# Antibody changes at the surface of an MBF1-like protein

The target is a bacterial MBF1-like protein, a putative transcription factor, and the sequence shown may be one domain of it. The site spans helices and loops, mixing charged and nonpolar side chains.

Target sequence: MTYLGRRIRELREAKGFLLRQVAAYIEADTALVSKLERGERKAQKNQLKKIAAFLEVDEKELELLWLADKIIDDIDQEPQGLNALNFVQGELAK

Starting antibody Fv, heavy and light variable domains: VH: EVQLVESGGGLVQPGGSLRLSCAASGFTVSSYAMHWVRQAPGKGLEWVGALFNKGMTRYNSNLKSRFTISRDTSKNTVYLQMNSLRAEDTAVYYCARVNIRYGPFTFDYWGQGTLVTVSS VL: DIQMTQSPSSLSASVGDRVTITCRASESILFYLSWYQQKPGKAPKLLIYNANNLLSGVPSRFSGSGSGTDFTLTISSLQPEDFATYYCKQDYTVPLTFGQGTKVEIK

Predicted complex (target, then binder):
């Protein structure tokens, strides 16, 4: 499970939308949307814009989670992962 | 300027019905999710339900069989139809708007509220 | 349903005091939390969205922090106009749920 995929599913279900409605809007099949929600497929950035528009949420919200998933993938099970994040946060805050 | 004005509150007997209105100005109601929230006298806030801008509705499970949210886009107004009213429905009823820039369910504007009193 | 528990239910403080109100969710809501201020006879108004973002026009003495299940609203130097009831609300999913509120009284 990814943060982005879980969030897309929760927003879709919270607002009462169906998988095929999302799929039709973003011009993809329902299997792709299902895999995105389950974290079995990585979303492309252009897909985030369309998904956010359909779900009536800010694209920046989904982008945050999309980036978080990528960072987690890179540092998961790395002994220096948290130290690296702390260093990066310090550099970006300058 | 965004403004929300609720109306239609008043005194009703148990078992009665009442329709509340939320008139909006400064924005088009069909472009935003609109919510109803209530507050019993001296109590906290309770979510009643939502009408999302694509037309889907969701309700607090305790209320969904008795309350219905709708809108009339020509009047830029959202409604709360309340049926089979009970004493515990006595509250001030607020409408609220979601601006998605602040989150998917975050209320950036509220109306002033309208009081509904359910009493014999 | 996600339950929101605020603490304390009420407090009294002097002008200039630092005030802290906490809010706990029964399960993770990530950062999807908003804070509202309600004065007697008035509708609530939004102070903070997404846990720590101050709405434009809200005084900088207000701040929010936290993620996951534990969140805090802080007023760094309480002012007379800050007496009100404060509510947190989880913005993660429906049904939307509020904390029970914290009444702040100024001595």
């Amino acid at each position: 499970m990814t943060y982005l995929g879980r969030r897309i599913r929760e927003l879709r279900e919270a607002k009462g939308f169906l998988l095929r409605q999302v799929a039709a809007y973003i011009e993809a099949d329902t299997a792709l949307v299902s895999k995105l929600e389950r974290g079995e497929r990585k979303a492309q950035k252009n897909q985030l814009k369309k998904i956010a528009a359909f779900l009536e949420v800010d694209e920046k919200e989904l982008e945050l989670l999309w980036l978080a998933d990528k960072i987690i993938d890179d540092i998961d099970q790395e002994p220096q992962g948290l130290n690296a994040l702390n260093f990066v946060q310090g550099e970006l805050a300058k | 300027e965004v403004q929300l004005v609720e109306s239609g509150g008043g005194l009703v007997q148990p078992g009665g019905s009442l329709r509340l209105s939320c008139a909006a100005s400064g924005f088009t109601v069909s472009s935003y999710a609109m919510h109803w929230v209530r507050q019993a006298p001296g109590k906290g806030l309770e979510w009643v339900g939502a009408l999302f801008n694509k037309g889907m509705t969701r309700y607090n499970s305790n209320l969904k069989s008795r309350f219905t949210i709708s809108r009339d886009t020509s009047k830029n107004t959202v409604y709360l139809q309340m049926n089979s009213l009970r004493a515990e429905d006595t509250a001030v009823y607020y409408c609220a708007r979601v601006n998605i820039r602040y989150g998917p369910f975050t209320f950036d504007y509220w109306g002033q509220g309208t009081l509904v009193t359910v009493s014999s | 349903d996600i339950q929101m528990t605020q603490s304390p239910s009420s407090l009294s403080a002097s002008v200039g005091d630092r005030v802290t109100i906490t809010c706990r969710a029964s399960e993770s809501i990530l950062f999807y939390l908003s804070w509202y201020q309600q004065k007697p006879g008035k509708a609530p108004k939004l102070l903070i969205y997404n846990a720590n973002n101050l709405l434009s026009g809200v005084p900088s003495r207000f701040s929010g922090s936290g993620s996951g299940t534990d969140f805090t609203l802080t007023i760094s130097s309480l002012q007379p106009e800050d007496f009100a009831t404060y509510y947190c609300k989880q913005d993660y999913t429906v049904p939307l749920t509020f904390g029970q509120g914290t009444k702040v009284e100024i001595k």

Numbering runs sequentially along each chain rather than by an antibody scheme. The site includes target R7, L11, K15 and E61 in helices, and F17, E56 and V57 in loops. All structures and binding outcomes here are computational estimates, and none has been measured. Each step is compared with the reference, the best design so far.

1. Heavy-chain N53, in CDR-H2, rests against target E56 and makes a backbone hydrogen bond to it. What does N53->K do? Predicted binding is about the same, and the reference stays. Lysine keeps the same contacts without forming a salt bridge, which suggests that the backbone matters more here than the charge.

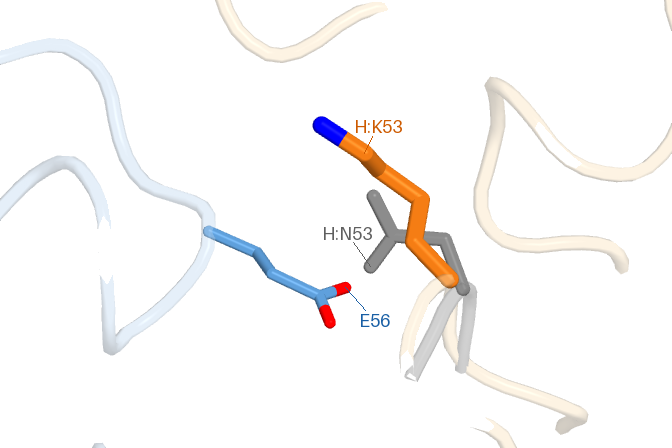
Heavy-chain N53->K beside target E56, with the old side chain gray, the new one orange and the target blue. Dashes in these pictures mark polar contacts in a single prediction; a bond that most other predictions lack is treated as absent in the text.

2. Heavy-chain K54 forms a salt bridge with target E56, heavy-chain F105 lies against target L11 and K15, and light-chain Y32 hydrogen-bonds to target R7 and E61. How does heavy-chain K54->Y + heavy-chain F105->L + light-chain Y32->T fare? It is predicted to weaken binding greatly and is dropped. The variant cannot be placed reliably on the target, so its contacts are unknown and no single change can be blamed.

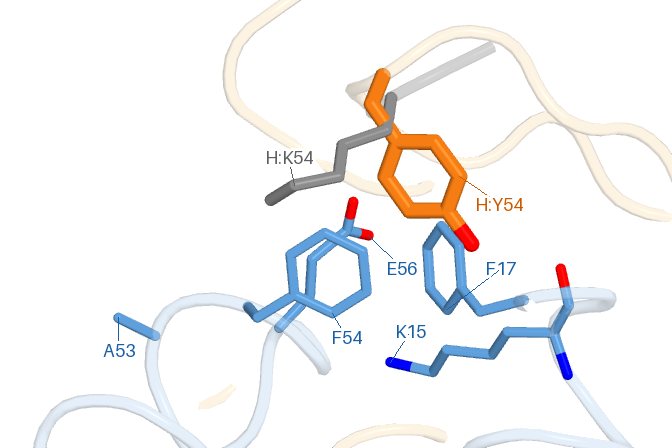
Heavy-chain K54->Y, laid onto the reference pose, with target K15, F17, A53, F54 and E56.

3. Heavy-chain N53 touches target E56. In CDR-H3, heavy-chain I100 meets target E56 and V57, and heavy-chain P104 meets target L11 and E61. What follows from N53->M + I100->V + P104->S? The variant comes out ahead in the prediction and becomes the reference. Methionine keeps the backbone hydrogen bond, valine sits against target V57 and D58, and serine only grazes its surroundings. Light-chain T93 gains packing against target E10, while light-chain Y92 loses its packing against target R7. Smaller side chains may let CDR-H3 settle differently, but the credit cannot be divided among the changes.

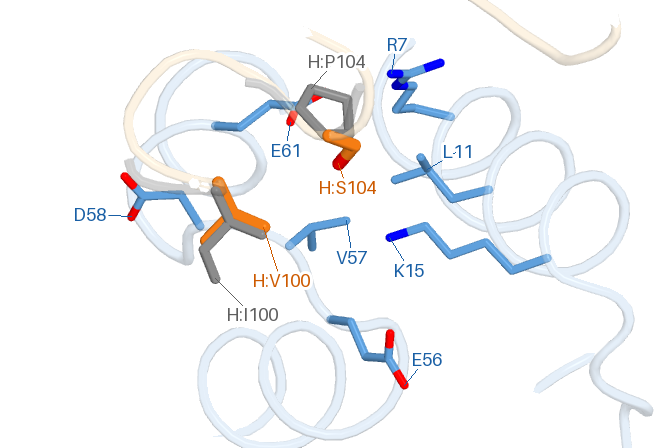
Heavy-chain P104->S + I100->V with target R7, L11, K15, E56, V57, D58 and E61.

4. Heavy-chain R101 brushes target D58, light-chain Y32 hydrogen-bonds to target R7 and E61, and light-chain T93 hydrogen-bonds to target E10. What about heavy-chain R101->K + light-chain Y32->W + light-chain T93->R? The set is strongly disfavored by the calculation and is discarded. Lysine stays peripheral, and arginine hardly reaches target E10. Tryptophan covers target R7, E61 and L65 but lacks tyrosine's hydrogen bonds. The lost polar contacts are a plausible shared cause.

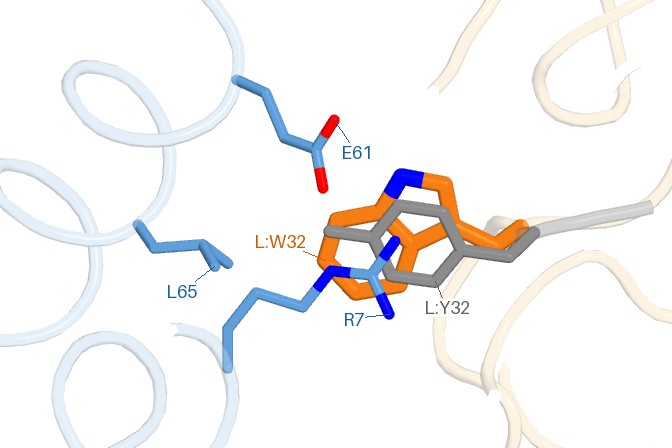
Light-chain Y32->W with target R7, E61 and L65.

5. Heavy-chain K54 pairs with target E56 and hydrogen-bonds to the backbone of target A53 and F54. Heavy-chain R58 bonds to the backbone of target E13 and A14, while heavy-chain S104 makes little contact. Where does K54->M + R58->M + S104->I land? It comes out far behind in the prediction and is not kept. No dependable structure emerges. Methionine cannot donate those side-chain hydrogen bonds, which may contribute, although the isoleucine could also matter.

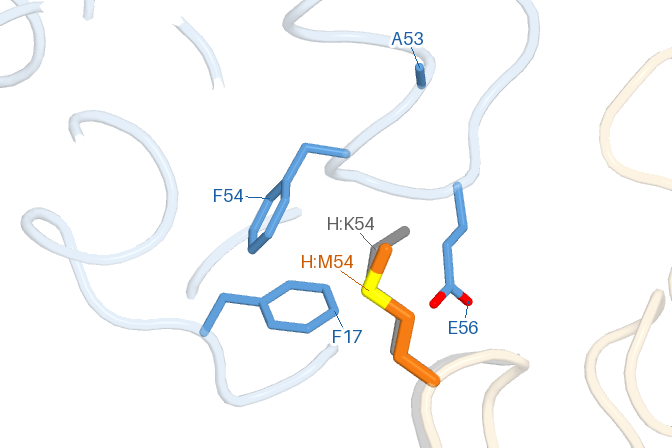
Heavy-chain K54->M, laid onto the reference pose, with target F17, A53, F54 and E56.

6. Heavy-chain S104 sits loosely among target R7, L11, K15, E56, V57 and E61. How does S104->D fare among these mixed charges? It is predicted to strengthen binding and gives the new reference. Aspartate forms a salt bridge with target R7 and nestles against L11 and V57, and light-chain Y92 regains its packing against target R7. These gains apparently outweigh the cost of placing a negative charge near target E61.

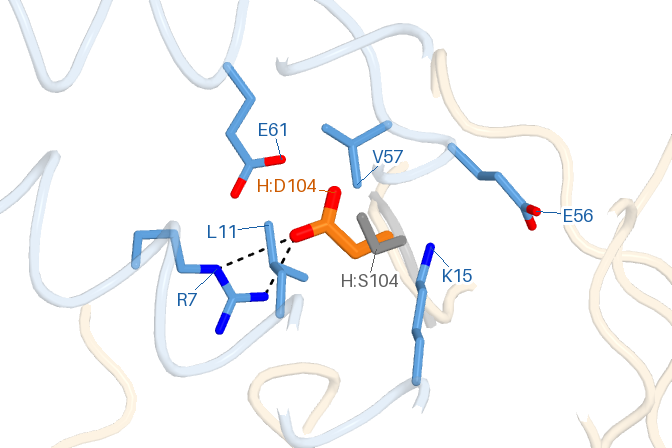
Heavy-chain S104->D with target R7, L11, K15, E56, V57 and E61.

7. Light-chain F31 rests on target L64, light-chain D91 skims target R7, and light-chain V94 touches target A14. What does F31->Y + D91->R + V94->A do? It is predicted to impair binding severely, so the reference stands. Tyrosine largely loses target L64, while alanine still meets target A14. Arginine forms a salt bridge with target E61 but lies near the positive target R7, and heavy-chain packing on target L11 and F17 thins. Repulsion and looser packing may together outweigh the new bridge.

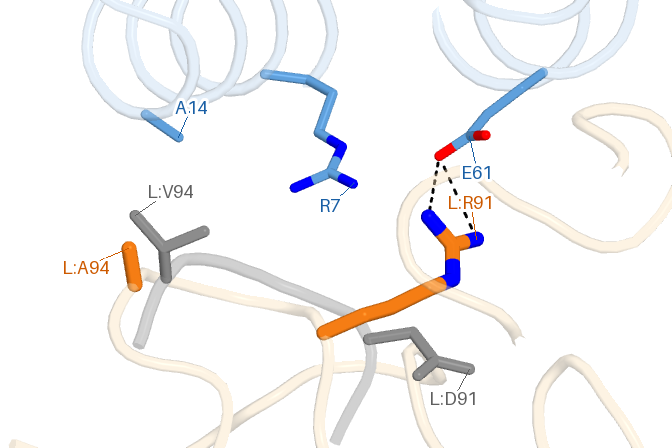
Light-chain D91->R + V94->A with target R7, A14 and E61.

8. Light-chain Y32, in CDR-L1, both packs against and hydrogen-bonds to target R7 and E61. What happens with Y32->N alone? The calculation strongly disfavors it, and tyrosine stays. Asparagine scarcely reaches either partner, and heavy-chain V100 loses target D58. The position probably needs a ring together with a well-placed polar tip, a reading consistent with the earlier threonine and tryptophan variants.

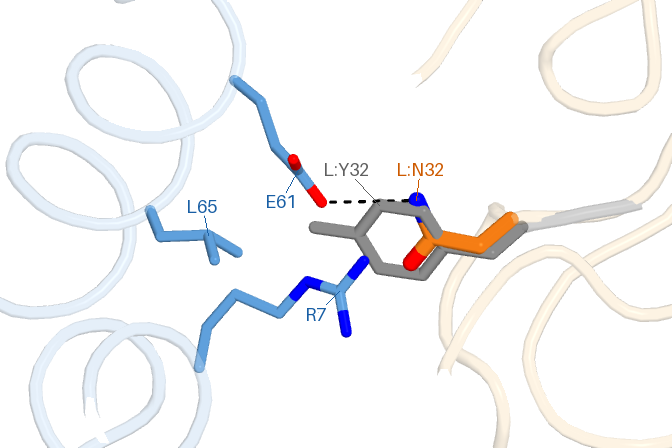
Light-chain Y32->N with target R7, E61 and L65.

9. Light-chain L30, also in CDR-L1, leans on target Y3. What is the effect of L30->Y? The variant comes out about level in the prediction, and leucine is retained. Tyrosine keeps that contact and adds a hydrogen bond to target R6, while heavy-chain K54 gains packing against target E56. The new bond may merely replace bonds to water.

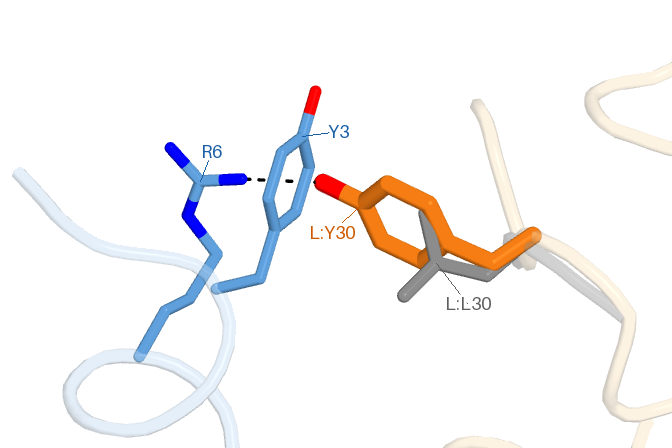
Light-chain L30->Y with target Y3 and R6.

10. Heavy-chain F105, in CDR-H3, lies against target L11 and K15. What does adding a hydroxyl through F105->Y do? It is predicted to weaken binding sharply and is rejected. Tyrosine touches the same residues, so the contacts do not explain the loss. One possibility is that the hydroxyl is buried without a partner.

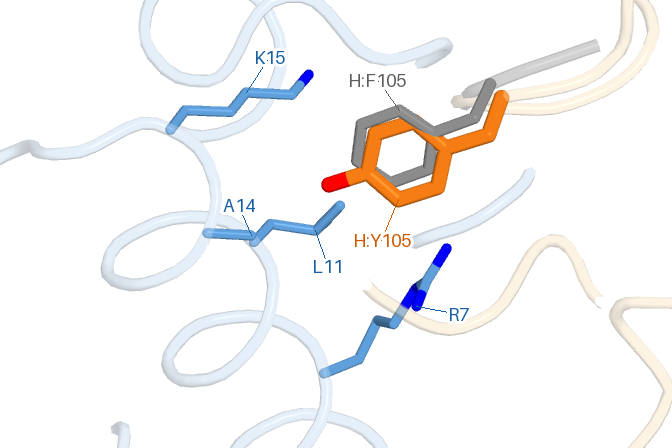
Heavy-chain F105->Y with target R7, L11, A14 and K15.

11. Heavy-chain F52, in CDR-H2, presses against target K15. How does F52->P compare? It falls far behind in the prediction, leaving the reference in place. Proline hardly meets target K15. Despite some new contacts nearby, heavy-chain M53 loses its backbone bond to target E56, and heavy-chain K54 loses its bonds to the backbone of target A53 and F54. Proline probably reshapes the loop as well as removing the aromatic ring.

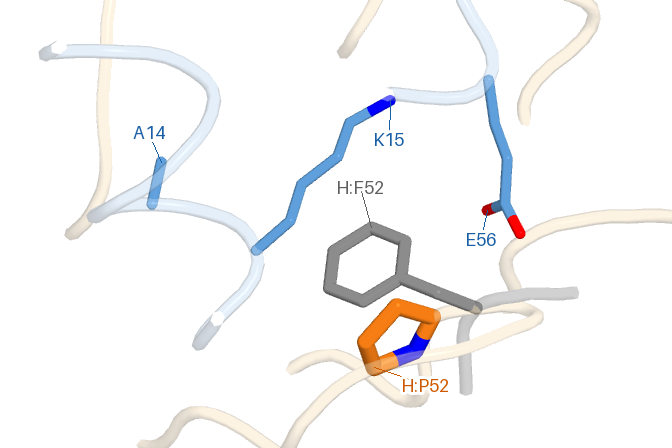
Heavy-chain F52->P with target A14, K15 and E56.

12. Heavy-chain D104 pairs with target R7, heavy-chain F105 covers target L11 and K15, and light-chain T93 now only brushes target E10 and A14. What comes of heavy-chain D104->F + heavy-chain F105->L + light-chain T93->V? The combination is heavily disfavored by the calculation and is set aside. Its placement is too uncertain to read contacts from. Phenylalanine cannot form aspartate's salt bridge, but that is only one possible cause.

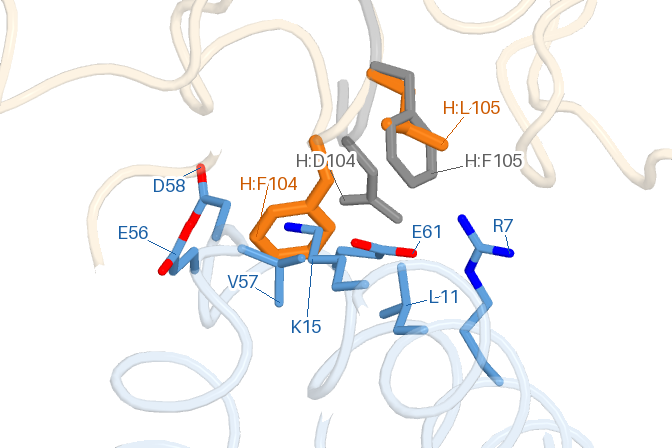
Heavy-chain D104->F + F105->L, laid onto the reference pose, with target R7, L11, K15, E56, V57, D58 and E61.

13. Light-chain L30 and F31 touch target Y3 and L64 respectively, and light-chain T93 grazes target E10 and A14. What does L30->D + F31->S + T93->Y give? It is predicted to impair binding greatly and is not carried forward. No trustworthy complex results. Small polar residues may forfeit the nonpolar contacts of CDR-L1, though the added tyrosine could share the blame.

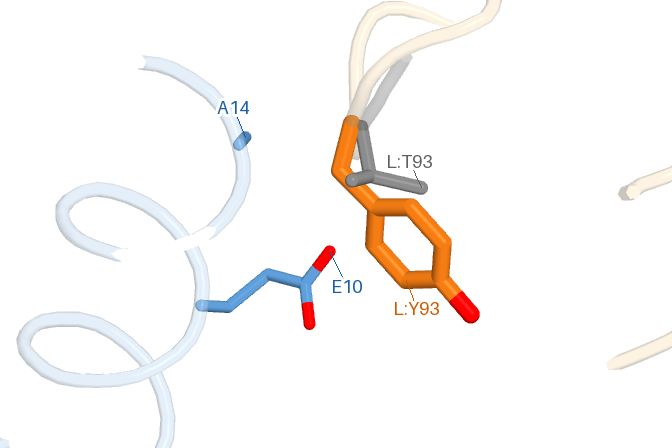
Light-chain T93->Y, laid onto the reference pose, with target E10 and A14.

14. Heavy-chain K54 and D104 form salt bridges with target E56 and R7 respectively. Light-chain Y92 lies on target R7 and E10, with a backbone hydrogen bond to R7. How does heavy-chain K54->R + heavy-chain D104->Y + light-chain Y92->D turn out? The prediction puts it far behind, and the reference holds. Without a reliable structure, the cause stays open. Losing the acid near target R7 or adding one near target E10 could matter, and arginine cannot be judged separately.

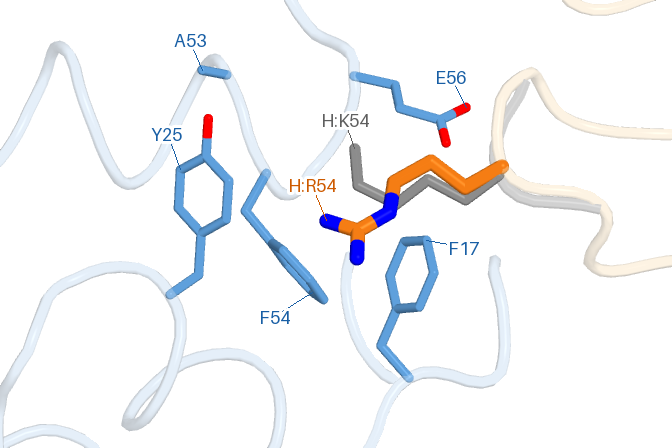
Heavy-chain K54->R, laid onto the reference pose, with target F17, Y25, A53, F54 and E56.

15. Heavy-chain F105 sets its ring against target L11 and K15. What does F105->N do? It is predicted to weaken binding greatly, so phenylalanine stays. Asparagine makes no lasting target contact. Neighboring heavy-chain D104 gains a salt bridge with target K15 and is no longer close to target E61, yet this does not compensate. Together with the tyrosine result, this suggests a need for a large, fully nonpolar side chain.

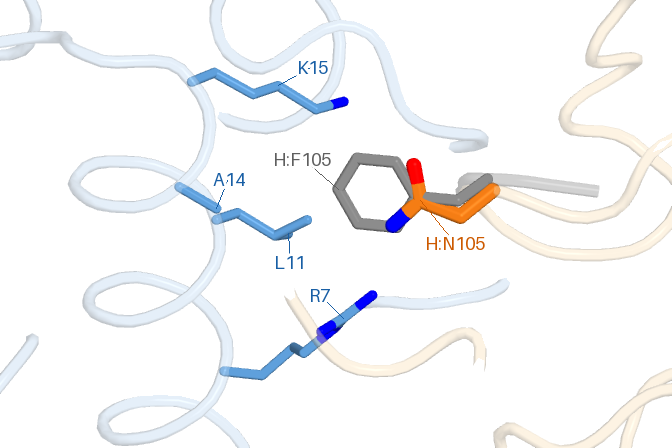
Heavy-chain F105->N with target R7, L11, A14 and K15.

The best design overall comes from step 6 and carries heavy-chain N53->M + I100->V + P104->D relative to the start. It is predicted to bind more strongly than the starting antibody, and its interface is modelled with confidence.

Final sequence: VH: EVQLVESGGGLVQPGGSLRLSCAASGFTVSSYAMHWVRQAPGKGLEWVGALFMKGMTRYNSNLKSRFTISRDTSKNTVYLQMNSLRAEDTAVYYCARVNVRYGDFTFDYWGQGTLVTVSS VL: DIQMTQSPSSLSASVGDRVTITCRASESILFYLSWYQQKPGKAPKLLIYNANNLLSGVPSRFSGSGSGTDFTLTISSLQPEDFATYYCKQDYTVPLTFGQGTKVEIK

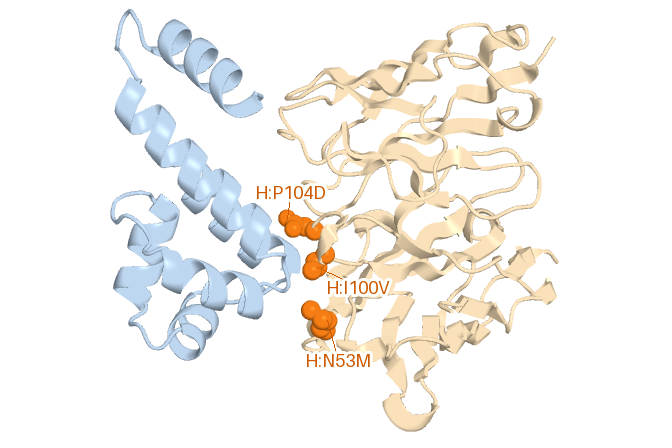
The final complex, with the target pale blue, the binder pale orange and side chains that differ from the start as orange spheres.

The predictions favor a binder that engages target R7 with a short acid at heavy-chain 104 and spans target R7 and E61 with tyrosine at light-chain 32. They also favor phenylalanine at heavy-chain 105, against target L11 and K15, and at heavy-chain 52, against target K15. Single changes support each of these choices.

Heavy-chain K54 and R58 supply hydrogen bonds to the target backbone, with the lysine also pairing with target E56, while light-chain F31, Y92 and V94 add packing. Keeping them looks prudent, although they were changed only in combinations. Heavy-chain 53 accepts asparagine, lysine or methionine, and light-chain 30 accepts leucine or tyrosine.

The calculation disfavors polar groups at heavy-chain 105, proline at heavy-chain 52 and a short side chain at light-chain 32. Less certainly, it disfavors bulk at heavy-chain 104 and a positive charge at light-chain 91, beside target R7.